# Designing a minibinder against an archaeal glutaredoxin

The target is a glutaredoxin from unclassified Euryarchaeota.

Target sequence: MFTDLLEQHQGNFLVFTGRFCGYCTAAKRLLTQKELPFVEVSFDENPADLRDEVVQATMHRTVPVIFDIRGEERIFIGGFDELSKYPING

Starting binder: SLAERAADETVEEFGFDPKDPIFAEVIDILEKNIGDLTKIAKELRKALKEIDAKDKDIDEFINFIKRNAKDLGELIQLLKKKRNQ

Predicted complex (target, then binder):
Amino acid sequence: MFTDLLEQHQGNFLVFTGRFCGYCTAAKRLLTQKELPFVEVSFDENPADLRDEVVQATMHRTVPVIFDIRGEERIFIGGFDELSKYPING
Amino acid sequence: SLAERAADETVEEFGFDPKDPIFAEVIDILEKNIGDLTKIAKELRKALKEIDAKDKDIDEFINFIKRNAKDLGELIQLLKKKRNQ
């Protein structure tokens, strides 16, 4: 499930979100403001196995969980704080 | 205690991150309006809509707060403790 989402959404940032997540909204607003392409995947709209797979792969238990998959490299960024410091052009 | 279980449920089941500013805002709303469940419900909905929370989730959380109204003071203190950890 998780690996399929990375393949399916290549060319975007991939943002995993939750129910009551202010930092998720902040992350989406930041990406929108910078005109960066992203896809949102809500954990609460998917089977619980998805969250378990993402946590197992990243060891990141809170939302948002953010990937830069615009290129061929699948880059795990982290949460909002890490995104806010992320060098968009390299 | 019942309040301890409710504080755990707020983070674990409802998914609030204690470090997220929305968590602090929820605590503030509960504390400032303790004793007035109608105003708590109104202010919670307003704040949670601002972060694009779904109405279904907001309804569920408001009902949860109402079910814990008797112990709300203790719940607030336990939530503050989670925020400060």

All structures and outcomes here come from computational prediction, and none has been measured.

## 1. F16I, D20N and I22H

Is predicted binding lower or higher after F16I, D20N and I22H? Much lower. In the parent sequence, loop residue F16 rests against target F20, D20 hydrogen-bonds to the backbone of target G22 and Y23, and I22 in helix 2 grazes target F20 and G22. The variant cannot be placed reliably on the target, and with three substitutions at once, we cannot yet single one out.

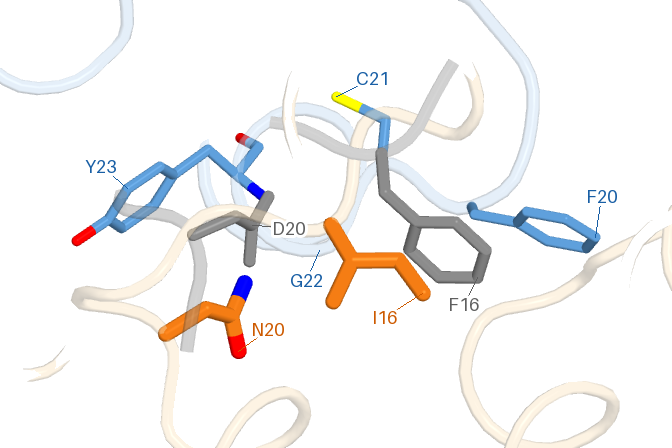
Binder D20N and F16I near target F20, C21, G22 and Y23, with old side chains gray, new ones orange and target residues blue. The close-ups each come from a single predicted structure, whose polar contacts are dashed; the text counts only contacts that most of the models share.

## 2. D20A

Up, down or flat: where does predicted binding go after D20A? Down. Alanine has no side-chain oxygen to hydrogen-bond with the backbone of target G22 and Y23, and it keeps no lasting contact. Binder E50 also loses its backbone hydrogen bond to target R29. The aspartate looks like an anchor, so it stays.

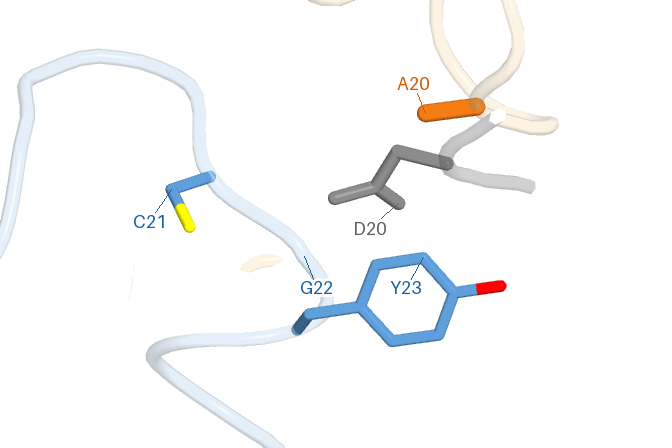
Binder D20A beside target C21, G22 and Y23.

## 3. D20N

Compare the D20N variant with the parent sequence: which is predicted to bind more tightly? The parent, by far. Asparagine is nearly the same shape as aspartate, yet this substitution alone leaves the model without a dependable binding position. Backbone NH groups near the start of a helix often welcome a carboxylate, and target G22 and Y23 may need one, which neither alanine nor asparagine supplies. The contacts do not tell us why asparagine fares worse than alanine.

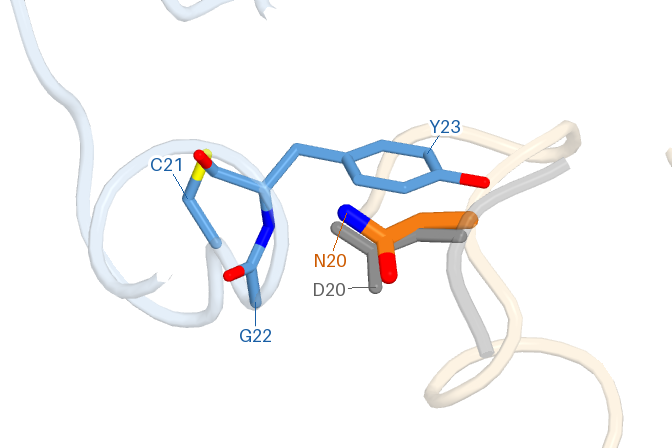
Binder D20N beside target C21, G22 and Y23.

## 4. I51T

Does I51T help or hurt predicted binding? It hurts badly. I51, in helix 3, lies against target F20, C21 and G22 and makes a backbone hydrogen bond to T25. Threonine keeps only the F20 contact, and binder E50 loses its bond to target R29. Binder D52 gains a salt bridge with target K28 but also nears the like-charged target E40. The smaller, more polar side chain probably seats this stretch poorly.

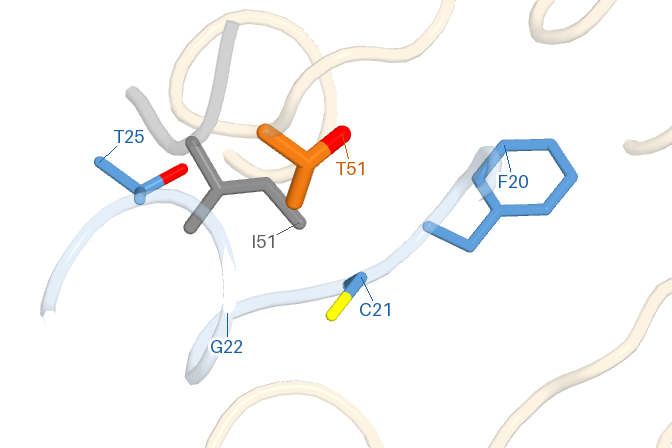
Binder I51T with target F20, C21, G22 and T25.

## 5. D52E

If D52E goes into the binder, is the modelled complex more or less stable? More stable. The loop aspartate only brushes target T25 and R29. Glutamate settles against T25 and forms a salt bridge with R29, so its extra methylene seems to bring the same charge within reach. This variant becomes the parent sequence.

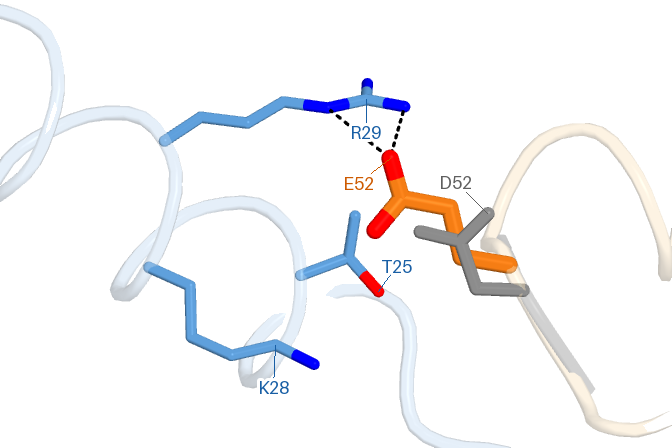
Binder D52E with target T25, K28 and R29.

## 6. F14Y, E52Y and E60W

With F14Y, E52Y and E60W, is the binder expected to hold on as well as before? No, far less well. Y14 in helix 1 still meets target F20. Y52 touches target T25 and R29 but trades the R29 salt bridge for a hydrogen bond, while W60 in helix 4 leans on target R19 where glutamate formed a salt bridge. Losing the charge pairs is a plausible cause, though the substitutions cannot be separated.

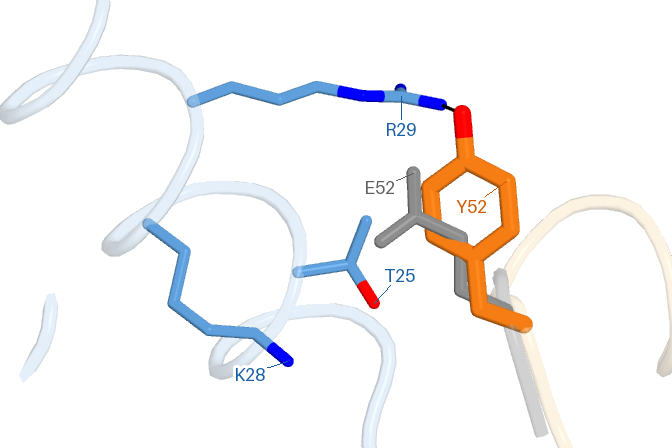
Binder E52Y with target T25, K28 and R29.

## 7. T10I, E12D and A53V

Do T10I, E12D and A53V lower or raise predicted binding? They raise it. Positions 10 and 12, in helix 1, make no persistent target contact before or after. Loop residue 53 touches target F20 as either alanine or valine, while binder I51 loses its F20 contact. Valine may cover the ring more fully, but the contacts offer no clear explanation, and no one substitution earns the credit. All three are carried forward.

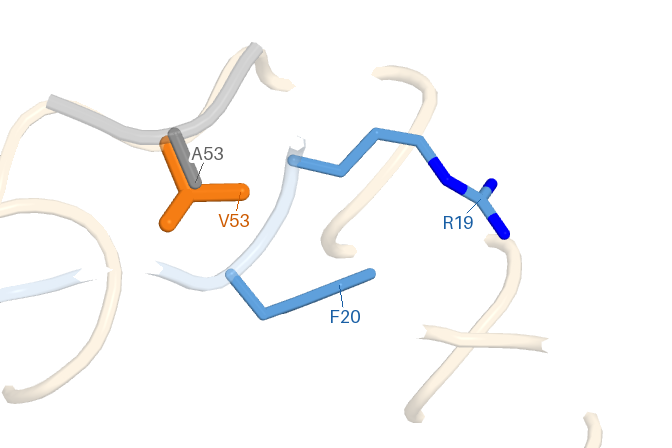
Binder A53V beside target R19 and F20.

## 8. E13Q, F14V and P21G

After E13Q, F14V and P21G, is computed binding up, down or flat? Sharply down. Position 13 gives up its backbone hydrogen bond to target R19, and V14 still reaches target F20, though with a smaller side chain. In helix 2, G21 lacks the proline ring that sat against target Y23, and glycine may also loosen the backbone next to binder D20. Any of these could contribute.

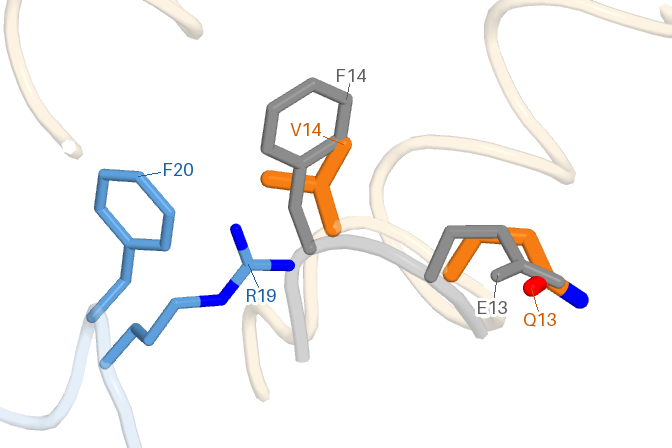
Binder F14V and E13Q near target R19 and F20.

## 9. E50K

Which is predicted to bind more tightly, the E50K variant or the parent sequence? Neither; they look equivalent. This helix 3 residue hydrogen-bonds to target R29 through its backbone, which lysine does too. That is probably why reversing the charge matters so little. The parent keeps E50.

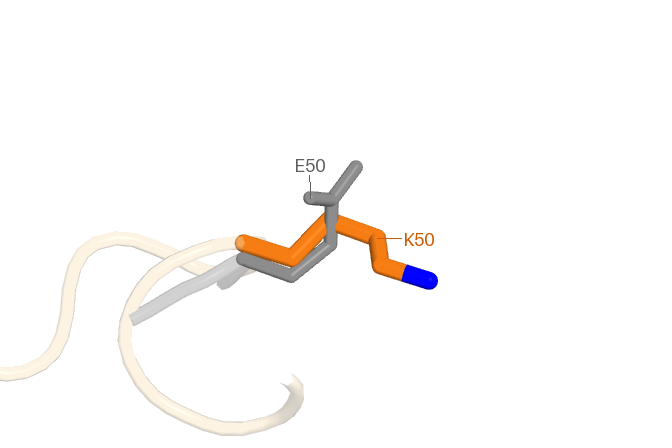
Binder E50K, with no target residue close enough to draw.

## 10. D17V, E52Q and D57Q

Do D17V, E52Q and D57Q help or hurt in the prediction? They hurt greatly. V17, in a loop, makes fuller contact with target T62, but Q52 loses the salt bridge to target R29 and only skims it and T25. Q57 in helix 4 stays against target R19 and F20 and gains a hydrogen bond to target D44, yet loses the R19 salt bridge. As in variant 6, removing acids from both arginines accompanies a large setback, without showing which matters more.

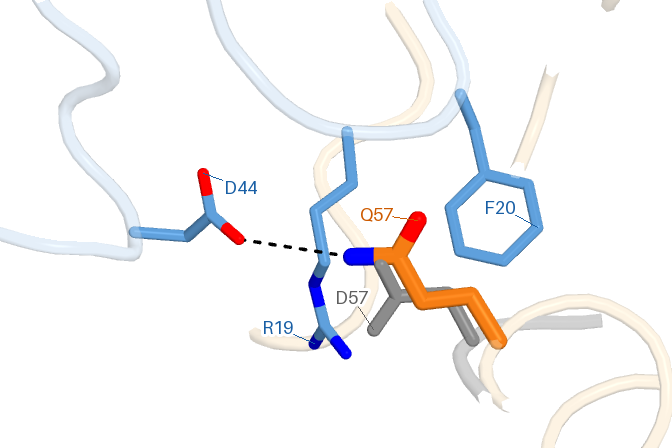
Binder D57Q with target R19, F20 and D44.

## 11. L48W

Would L48W make the modelled complex more or less stable? Much less stable. Leucine and tryptophan both reach target F20 from helix 3, and binder I22 now joins them. However, binder I51 loses contact with target G22, and binder E52 with target T25. The bulky ring appears to push its neighbors out of place.

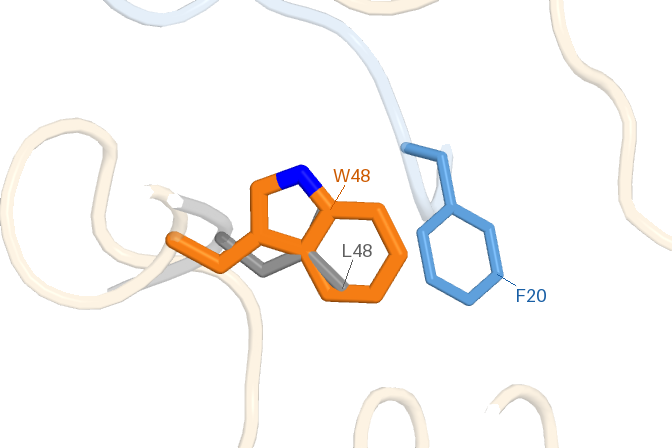
Binder L48W beside target F20.

## 12. E50G

Is the E50G variant predicted to hold the target as well as before? Yes, about as well. The backbone hydrogen bond to target R29 survives with no side chain at all, as variant 9 would suggest. The parent sequence is unchanged.

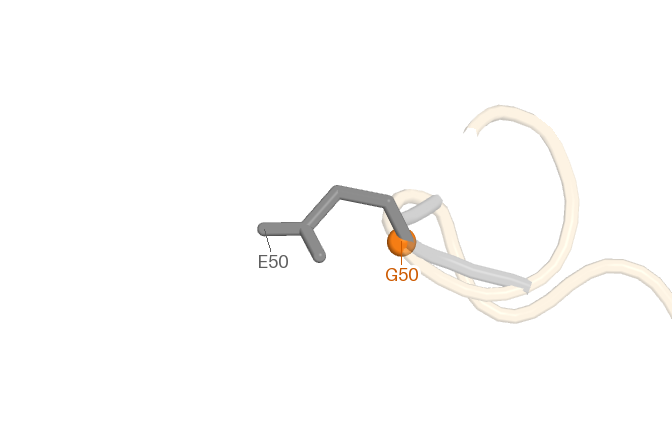
Binder E50G, with no target residue near enough to show.

## 13. D17Q

Is computed binding lower or higher after D17Q? Higher. Aspartate scarcely reaches target T62, whereas glutamine lies along T62 and V63 and hydrogen-bonds to the V63 backbone. A longer side chain with an amide tip seems well suited to this target loop. Q17 enters the parent sequence.

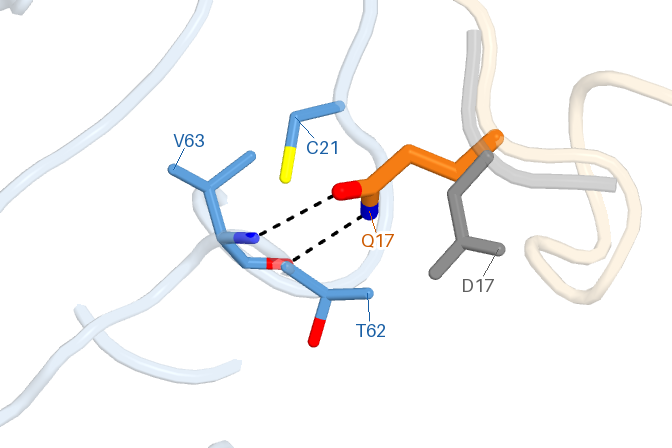
Binder D17Q with target C21, T62 and V63.

## 14. E50A

Up, down or flat: what does E50A do to predicted binding? It leaves it flat. Alanine preserves the backbone bond to target R29, just as lysine and glycine do, so side-chain identity seems unimportant here. E50 again stays.

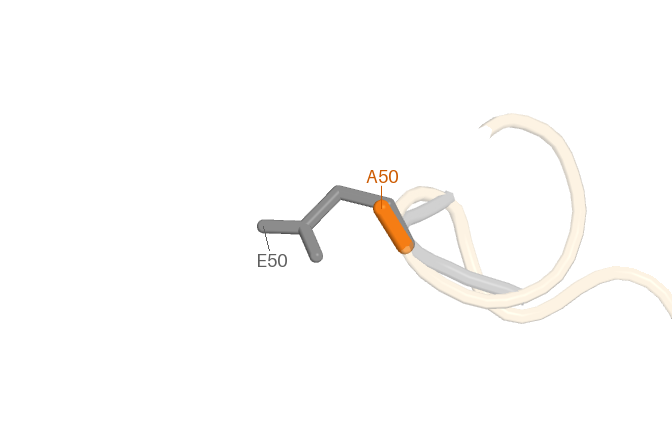
Binder E50A, with no target residue within drawing range.

## 15. F14M

Set the F14M variant beside the parent sequence: which is expected to bind more tightly? Neither has a clear edge. Methionine maintains the contact with target F20, although binder E13 loses its backbone hydrogen bond to target R19. A sizable hydrophobic side chain apparently suffices without a ring. The parent retains F14.

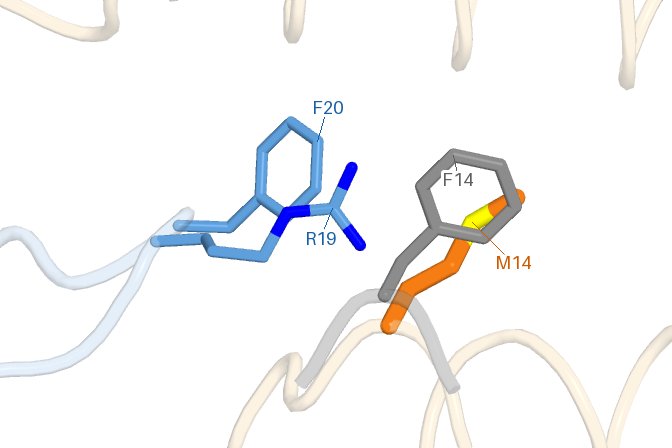
Binder F14M near target R19 and F20.

## 16. L48Q

Does L48Q help or hurt modelled binding? It hurts severely. Leucine sits against target F20, but with glutamine no trustworthy arrangement of the complex emerges. A polar amide is probably a poor neighbor for that ring. Together with L48W, this suggests that the position needs both nonpolar character and moderate size.

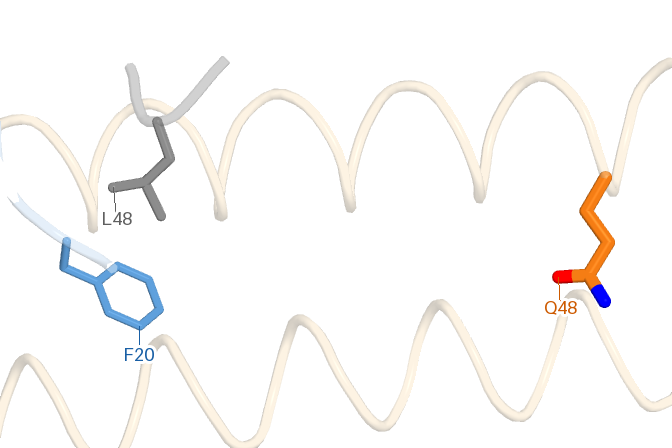
Binder L48Q, laid onto the parent's pose, beside target F20.

## What this target wants from a binder

The best design is variant 13, carrying T10I, E12D, D17Q, D52E and A53V. It is predicted to bind far better than the starting binder, with a confidently modelled interface.

Final binder: SLAERAADEIVDEFGFQPKDPIFAEVIDILEKNIGDLTKIAKELRKALKEIEVKDKDIDEFINFIKRNAKDLGELIQLLKKKRNQ

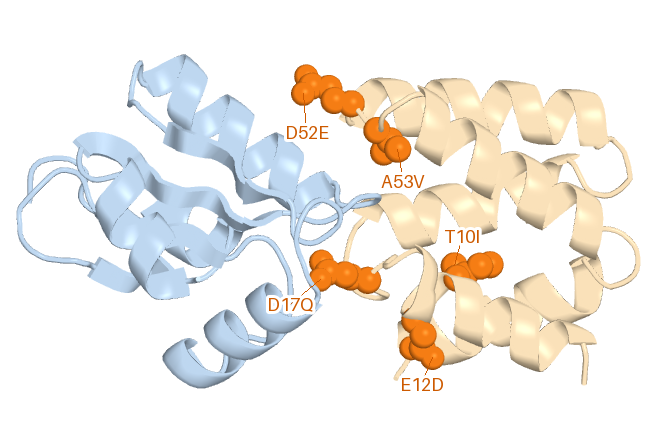
The final complex, with the target pale blue, the binder pale orange and side chains that differ from the start as orange spheres.

The predictions favor a hydrophobic cradle for target F20, built from binder F14, F16, L48, V53 and F61. Methionine is tolerated at 14, but tryptophan and glutamine are disfavored at 48. Nearby, they favor isoleucine over threonine at 51, against target G22 and T25.

They also favor well-placed polar groups: aspartate at binder position 20 for the backbone of target G22 and Y23, glutamine at 17 for target T62 and V63, and glutamate at 52 for target R29. Binder D57 and E60 pair with target R19, and binder P21 meets target Y23, though these three were changed only alongside other substitutions. Binder position 50 contributes through its backbone and accepts every replacement tried.

Above all, the predictions argue against replacing binder D20, even with asparagine, against excess bulk or polarity at 48 and polarity at 51, and, more tentatively, against removing the acids that face the target's arginines.